# Side-chain replacements in an antibody Fv against a Synechococcus UPF0033 protein

The target, a UPF0033 domain-containing protein from Synechococcus: MDNTIGLDLRGVPCPLNAIRCQLALEKLAVGEGLRVKLDCGEPLESVVNQFLAAGQQVDVEASSAQEATVLITRLSP

The starting Fv: VH: EVQLVQSGAEVKKPGSSVKVSCKASGGTFDVYYISWVRQAPGQGLEWMGVILPNVGLPNYAQKFQGRVTITADESTSTAYMELSSLRSEDTAVYYCARSANKRLQNIRMDYWGQGTLVTVSS VL: NFMLTQPHSVSESPGKTVTISCTRSSGGIGRVGVQWYQQRPGSAPTTVIYDNNKRPSGVPDRFSGSIDSSSNSASLTISGLKTEDEADYYCQSSESSTWYAVFGGGTKLTVL

Modelled complex:
């Protein structure tokens, strides 16, 4: 069962996009997920790198040259 | 069935650059990351870096940072690895490899290209 | 970052069992997943084990992978050894926090 919330952050600049991801993830239990739409480039790179470094699971579910959908699964409190 | 076909062998002079291509067929190109791995004659496998092809998000091994550029062209389903300031010790077979999963934490190299020999000699 | 250490070579007779070790210098082995690649002379590598102990389709069940947390090592075991198994074998794992892969030094398997 995928207990996943969605977040559309296309058009949201750094660092606000990463901050909103972090705030949303903090509301989830371990094993729950955050599905985020992001602009490609710095927004995507920043979010991916931040949550990998934090020990979370990061999957890229869909992508194009313009945008990506990333699933961040909370693995650590 | 995923197939990766690489460009042909190259002979280069020290100080020049090489750009190796890796064309993917038989699967989706966009969400499965591609690694570049090299192997000097008689030596082991050495990971150089990775890219998410459509989004153009790379990461590089520290040893190659500043000399390697990994790119992709989604319209042709082709990834590229460019290595600059070539030295004789860069003589190697260069492989591309694609993952079978989307999970960035666990880099897998599930499908391999045939390899491209790059010889750097004066 | 971490290193993966493999023996330089191993040898065994046809029909016997061989085990190739892969020791991780820091961080727990197998938490992210260990892959094993076979490379025959003149060929590209192919995967024989992924995610510690899983076999891709087409890989015989005489190939197996295991993790030993007490020695912080992974092992590739090949039973019923055949001459066609003579190849170089590489273990590989990842640094999960930095999107970074590391290969072991490789092991030459000789079947005598």
């Amino acid at each position: 069962m995928d207990n996943t919330i969605g977040l559309d952050l296309r058009g949201v600049p750094c660092p606000l996009n990463a901050i909103r991801c972090q705030l949303a993830l903090e509301k989830l239990a371990v094993g729950e997920g955050l599905r985020v739409k992001l602009d490609c480039g710095e927004p995507l790179e920043s979010v991916v790198n931040q949550f990998l470094a934090a020990g979370q699971q990061v999957d890229v579910e869909a992508s194009s040259a313009q945008e990506a959908t990333v699933l961040i699964t909370r693995l650590s409190p | 069935e995923v197939q990766l076909v690489q460009s042909g062998a190259e002979v280069k002079k020290p100080g020049s650059s090489v750009k190796v291509s890796c064309k993917a067929s038989g699967g989706t190109f966009d969400v499965y990351y591609i690694s570049w791995v090299r192997q000097a004659p008689g030596q082991g496998l050495e990971w150089m870096g990775v890219i998410l092809p459509n989004v153009g998000l790379p990461n590089y091994a520290q040893k190659f940072q500043g000399r390697v550029t990994i790119t992709a062209d989604e319209s042709t389903s082709t990834a590229y690895m460019e290595l600059s300031s070539l030295r004789s010790e860069d003589t190697a077979v260069y492989y591309c490899a694609r993952s079978a999963n989307k999970r960035l934490q666990n880099i897998r190299m599930d499908y391999w290209g045939q390899g491209t020999l790059v010889t750097v000699s004066s | 970052n971490f290193m993966l250490t493999q023996p330089h070579s191993v040898s065994e007779s046809p029909g016997k069992t061989v085990t190739i070790s892969c020791t991780r210098s820091s961080g727990g082995i197998g938490r992210v997943g260990v892959q094993w690649y076979q490379q025959r002379p003149g060929s590209a590598p192919t995967t024989v084990i992924y995610d510690n102990n899983k076999r891709p389709s087409g890989v015989p069940d005489r190939f197996s992978g295991s993790i030993d947390s007490s020695s912080n090592s992974a092992s590739l075991t090949i039973s019923g050894l055949k001459t066609e198994d003579e190849a170089d074998y590489y273990c590989q794992s990842s640094e999960s926090s930095t999107w970074y892969a590391v290969f072991g030094g490789g092991t030459k398997l000789t079947v005598l």

The site combined a strand, Q57 to S63, with a helical face bearing L44, E45, V48 and L52. CDR-H3 lay along the strand, while CDR-H2 reached the helix and the strand's far end. Binder residues carry H: or L: for the heavy or light chain, each numbered sequentially; target residues have no prefix.

All structures and binding effects here were computed, not measured. Each candidate was compared with its parent, the best design up to that point.

## H:K102->V

In CDR-H3, H:K102 rested against V60. The valine variant was predicted to bind far less tightly than the parent. It had no reliable pose; lysine's reach or charge may have mattered.

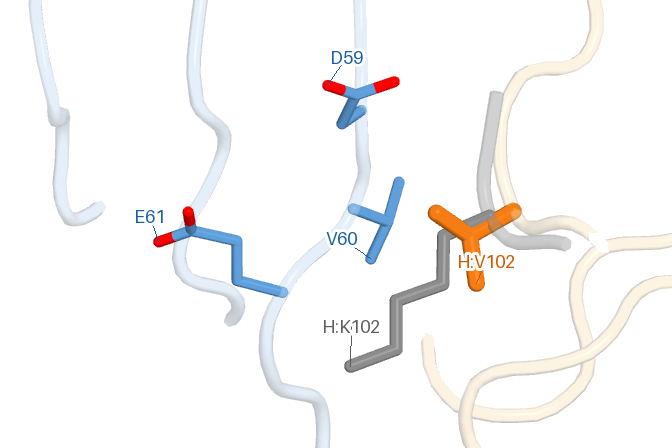
H:K102->V on the parent's pose near D59, V60 and E61, with the old side chain gray, the new one orange and target residues blue. Throughout, dashed lines are the polar contacts of just the one model drawn; the text counts only contacts that most of the models share.

## H:N54->L

H:N54 in CDR-H2 touched S63 and S64. With leucine, predicted binding went sharply down. No convincing complex emerged, suggesting that this polar spot suited a small amide better than a hydrocarbon.

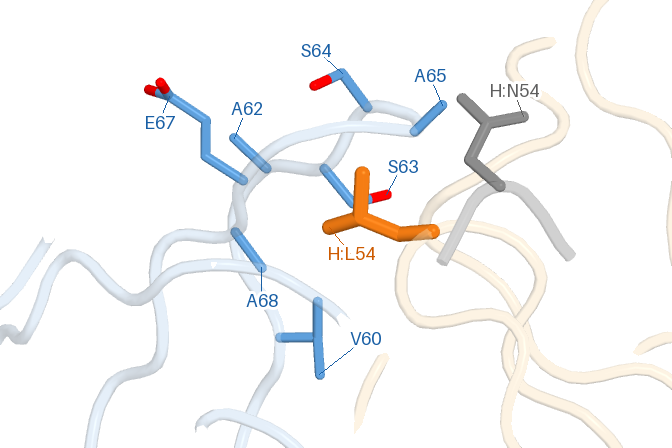
H:N54->L on the parent's pose near S63, S64 and A65.

## H:Y33->S

H:Y33 in CDR-H1 had no consistent target contact. The serine variant was expected to bind more strongly and became the parent. Serine made no steady contact either, but H:L57 gained packing against L44, so the benefit may have been indirect.

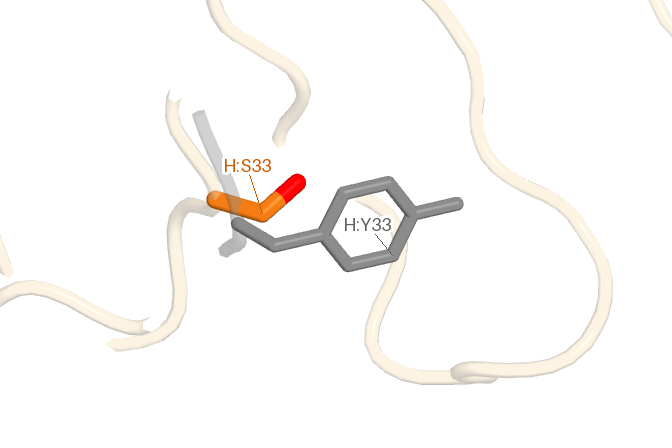
H:Y33->S, with no target residue close enough to draw.

## H:R103->L

H:R103 lay against Q57 and D59, hydrogen-bonding to the first and forming a salt bridge with the second. Modelled binding with leucine was severely impaired. The pose became uncertain, plausibly because leucine could supply neither polar interaction.

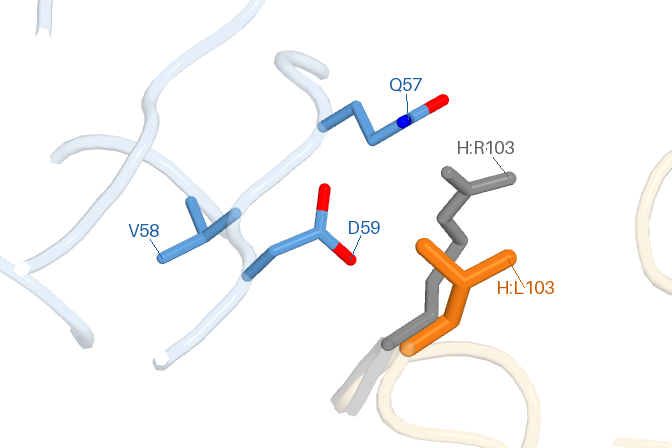
H:R103->L beside Q57, V58 and D59.

## H:Q105->L

H:Q105 touched L52 and Q57 and hydrogen-bonded to the backbone of Q56 and V58. With leucine, the Fv was predicted to grip far worse. It found no dependable placement. Leucine has similar bulk but no amide, so those hydrogen bonds were the likely loss.

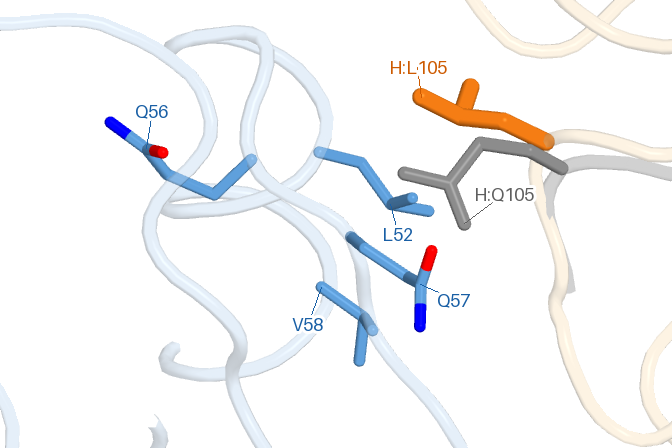
H:Q105->L among L52, Q56, Q57 and V58.

## H:L57->M, H:R103->K, H:L104->I and L:S97->Y

H:L57 contacted L44 and E45, and H:R103 held Q57 and D59. H:L104 met V48 and V60 while its backbone bonded to V58's; L:S97 shared a backbone hydrogen bond with A53. Together the replacements seemed to diminish computed affinity greatly. No trustworthy pose remained, and although three changes were chemically conservative, none of the four could be singled out.

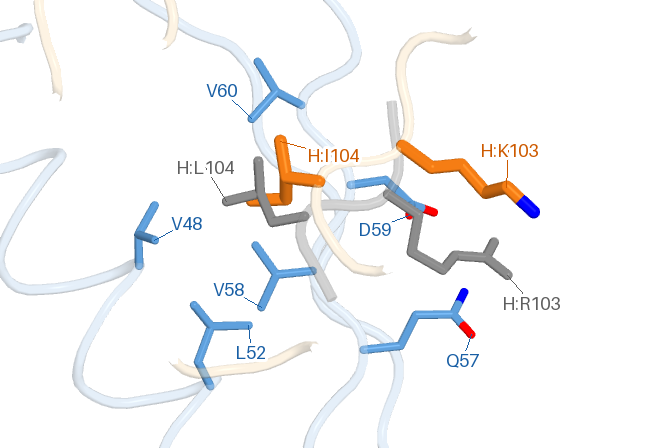
H:L104->I and H:R103->K on the parent's pose near V48, L52 and Q57 to V60.

## H:V55->W

H:V55 sat against C40, L44 and S63. The tryptophan variant was predicted to bind less tightly. It kept those neighbours, reached V60 and A68 and hydrogen-bonded to S63, but H:N54 lost its S63 packing and its backbone bond with A65. The large ring may have displaced its own loop.

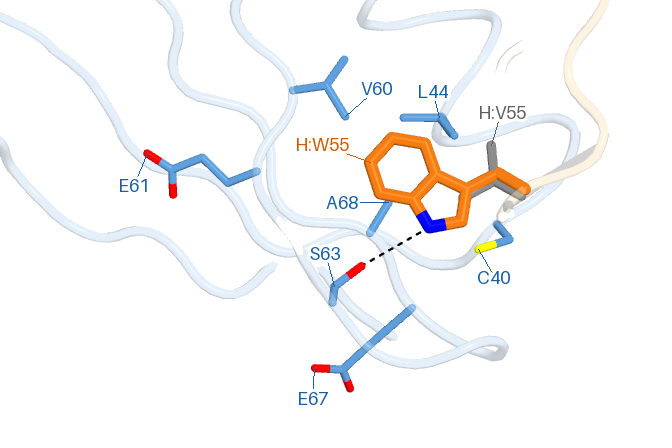
H:V55->W with C40, L44, V60, S63 and A68.

## L:W99->M

L:W99 in CDR-L3 only grazed L52. Predicted binding went up with methionine, which was carried forward. Its own contact stayed marginal, but H:L104 gained packing against V58. A flexible side chain here perhaps let CDR-H3 settle onto the strand.

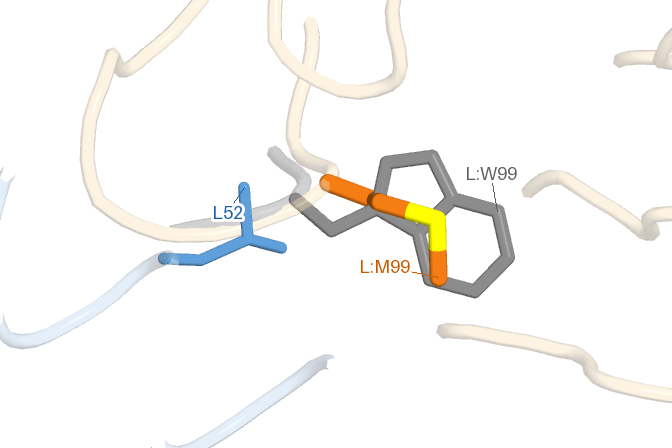
L:W99->M near L52.

## H:P58->K and L:N52->D

Neither H:P58 nor L:N52 touched the target steadily. This candidate was expected to bind more strongly and became the parent. The new residues also lacked steady contacts, yet H:L57 reached V48, and H:K102 gained V60 packing and a hydrogen bond to the E61 backbone. H:N54 lost S63 and H:V55 lost C40. The loops apparently shifted, though neither replacement was tested alone.

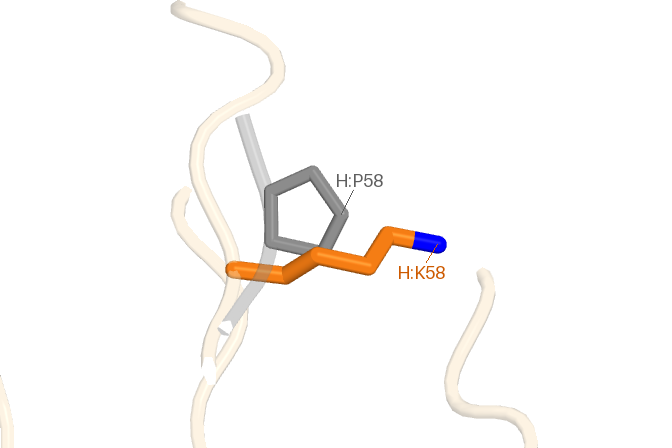
H:P58->K, with no target residue within drawing range.

## H:R103->N

H:R103 still engaged Q57 and paired its charge with D59. Modelled binding with asparagine was impaired. A backbone hydrogen bond to D59 replaced those contacts, suggesting that polarity without arginine's length and charge was insufficient.

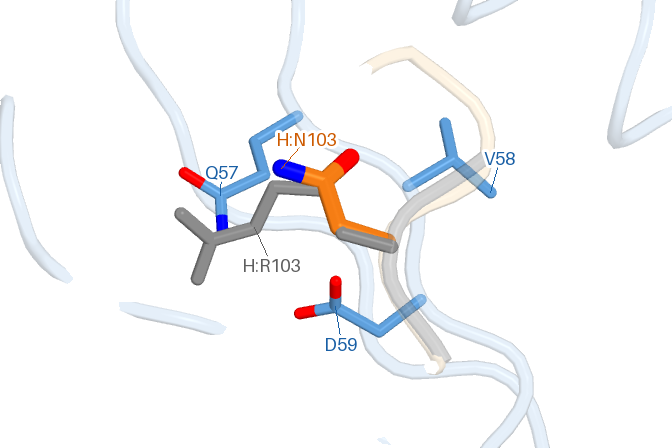
H:R103->N beside Q57, V58 and D59.

## L:S97->N

L:S97 now only brushed L52 and A53. With asparagine, the predicted grip was about the same, and the parent stayed. The contacts remained glancing, as would fit a peripheral position tolerant of either small polar residue.

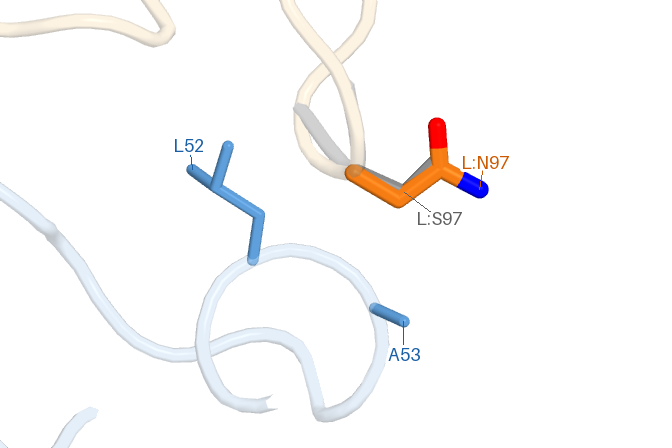
L:S97->N near L52 and A53.

## H:V31->A, H:S33->A, H:K102->I and L:T98->S

H:V31 covered V60 and A62, while H:K102 packed against and hydrogen-bonded to V60 and E61. H:S33 had no steady contact, and L:T98 skimmed L52. The combination seemed to diminish computed affinity. H:A31 only grazed V60 and S63; H:I102 lay along D59 to E61 and kept the V60 backbone bond but lost the bond to E61. Either loss could have contributed, but their effects were not separated.

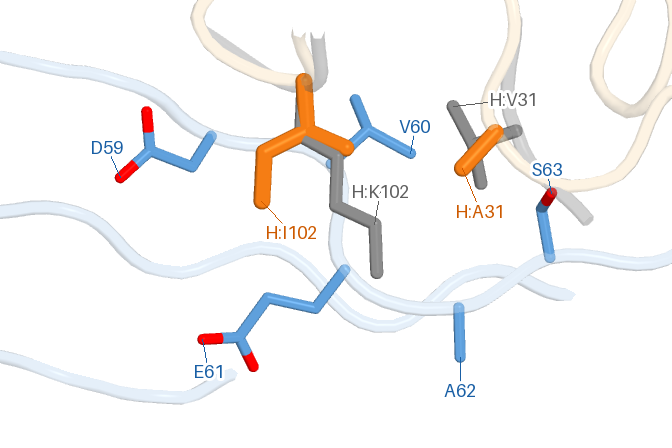
H:K102->I and H:V31->A along D59 to S63.

## H:D30->T, H:S33->F, H:P53->Q and L:S97->N

H:D30 lightly touched S63, as L:S97 did L52 and A53; H:S33 and H:P53 had no regular partners. This variant was predicted to bind about as tightly as the parent, which was retained. The new residues made glancing contacts at most, though H:L52 and H:V55 gained packing. Tolerance of phenylalanine in this combination cautioned against reading position H:33 as simply needing something small.

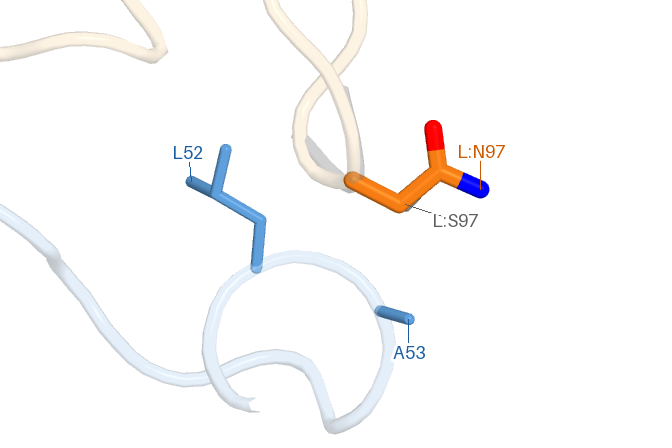
L:S97->N beside L52 and A53.

## H:F29->S, H:V55->A, L:D52->N and L:S96->E

H:V55 leaned on L44 and L:S96 grazed L52, while H:F29 and L:D52 lacked steady contacts. Predicted binding went up, and all four were carried forward, returning L:52 to its starting asparagine. H:A55 gave up L44 and made a backbone hydrogen bond to S63. H:D30 bonded to the S63 backbone, H:N54 regained S63, and H:L57 met L44. A smaller residue at H:55 may have let the loop sit closer, consistent with the tryptophan result, but the gain belonged to the set.

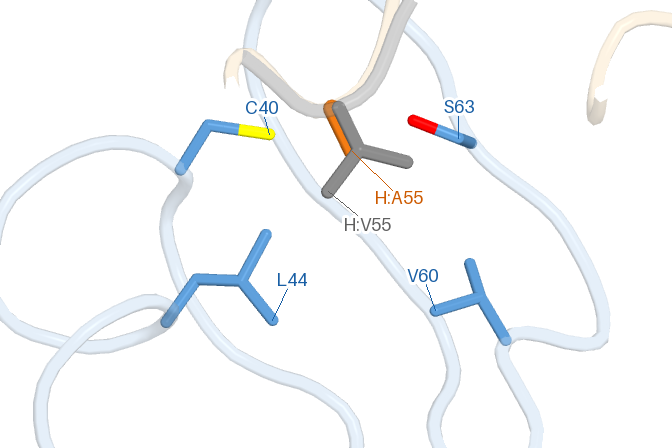
H:V55->A with C40, L44, V60 and S63.

## H:L57->W

H:L57 nestled against L44, E45 and V48. The tryptophan variant was expected to bind far less strongly. The ring touched E45, V48 and N49 but not L44, and H:L104 lost V48. It was probably too bulky for a patch the two leucines had shared.

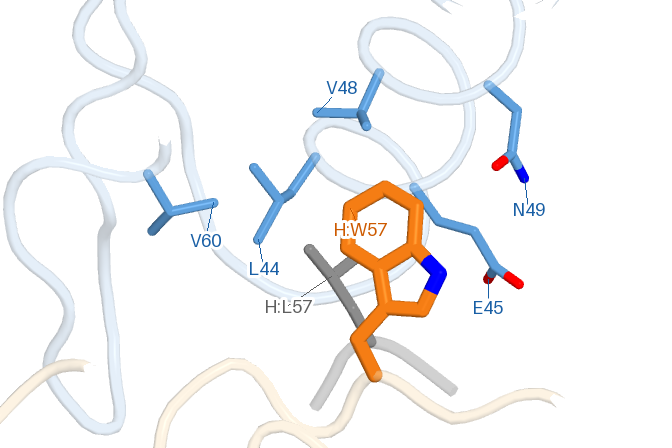
H:L57->W with L44, E45, V48 and N49.

## H:K102->F, H:L104->G, L:S97->G and L:M99->D

H:K102 bonded to V60 and E61, and H:L104 packed among V48, L52, V58 and V60. Both light-chain residues brushed L52, and L:S97 also A53. Modelled binding was greatly impaired. No credible pose resulted. Removing the hydrophobic side chain of H:L104 was a plausible cause, though not an isolated one.

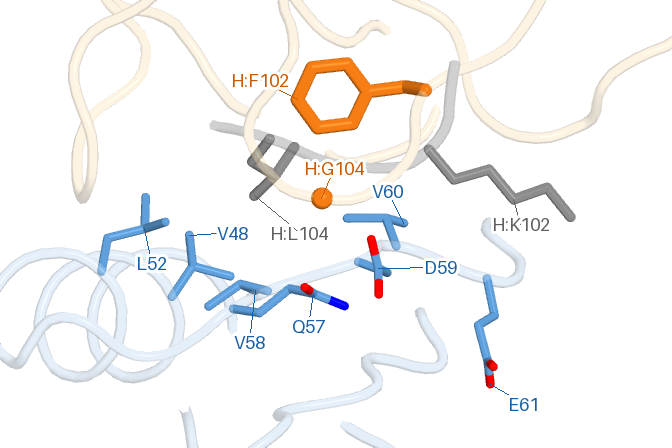
H:L104->G and H:K102->F on the parent's pose near V48, L52 and Q57 to E61.

## H:K102->R

H:K102 rested on V60 and hydrogen-bonded to the backbones of V60 and E61. With arginine, the Fv was predicted to grip about the same, so lysine stayed. Arginine preserved those interactions and added packing against E61, suggesting that either long, basic side chain could serve.

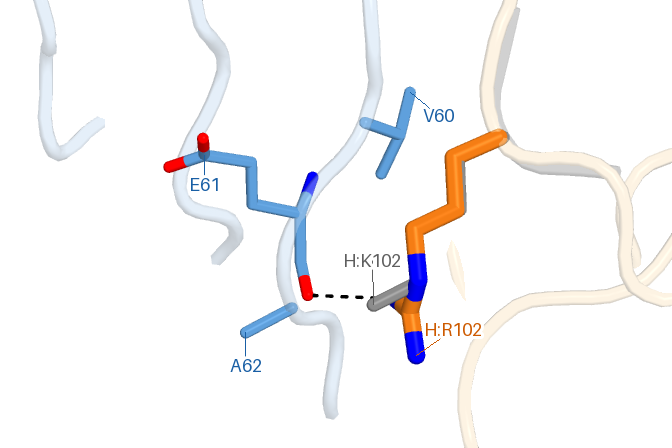
H:K102->R beside V60, E61 and A62.

## The final design and what the target wanted

The best design overall: VH: EVQLVQSGAEVKKPGSSVKVSCKASGGTSDVYSISWVRQAPGQGLEWMGVILPNAGLKNYAQKFQGRVTITADESTSTAYMELSSLRSEDTAVYYCARSANKRLQNIRMDYWGQGTLVTVSS VL: NFMLTQPHSVSESPGKTVTISCTRSSGGIGRVGVQWYQQRPGSAPTTVIYDNNKRPSGVPDRFSGSIDSSSNSASLTISGLKTEDEADYYCQSSEESTMYAVFGGGTKLTVL

It differed from the start by H:F29->S, H:Y33->S, H:V55->A, H:P58->K, L:S96->E and L:W99->M. Its predicted binding was far better, with a confidently modelled interface.

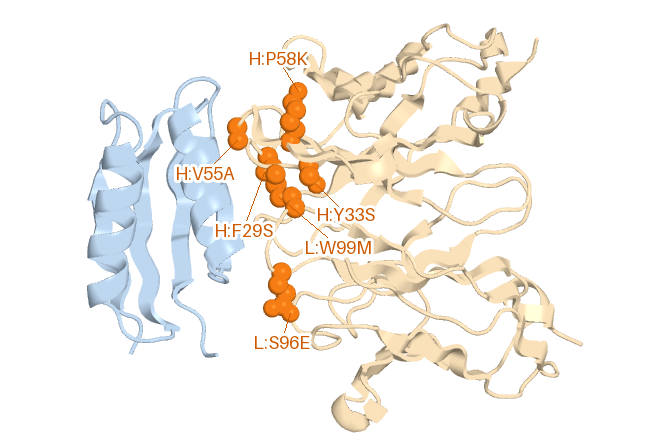
The final complex, target pale blue and binder pale orange, with side chains that differ from the start as orange spheres.

The predictions favored a CDR-H3 that paired its backbone with the target strand at V58 and V60. Its preferred side chains were lysine or arginine at H:102, arginine at H:103 for Q57 and D59, leucine at H:104 for the hydrophobic surface between helix and strand, and glutamine at H:105 for the Q56 and V58 backbone.

Around that core, they favored valine at H:31 over V60 and A62, leucine at H:57 against the helix, and H:D30, polar H:N54 and a small residue at H:55 around S63. They disfavored tryptophan at H:55 or H:57, and aliphatic replacements for the polar side chains at H:54, H:102, H:103 and H:105. The predicted gains came from changes at the rim or away from the interface, with the CDR-H3 sequence left intact.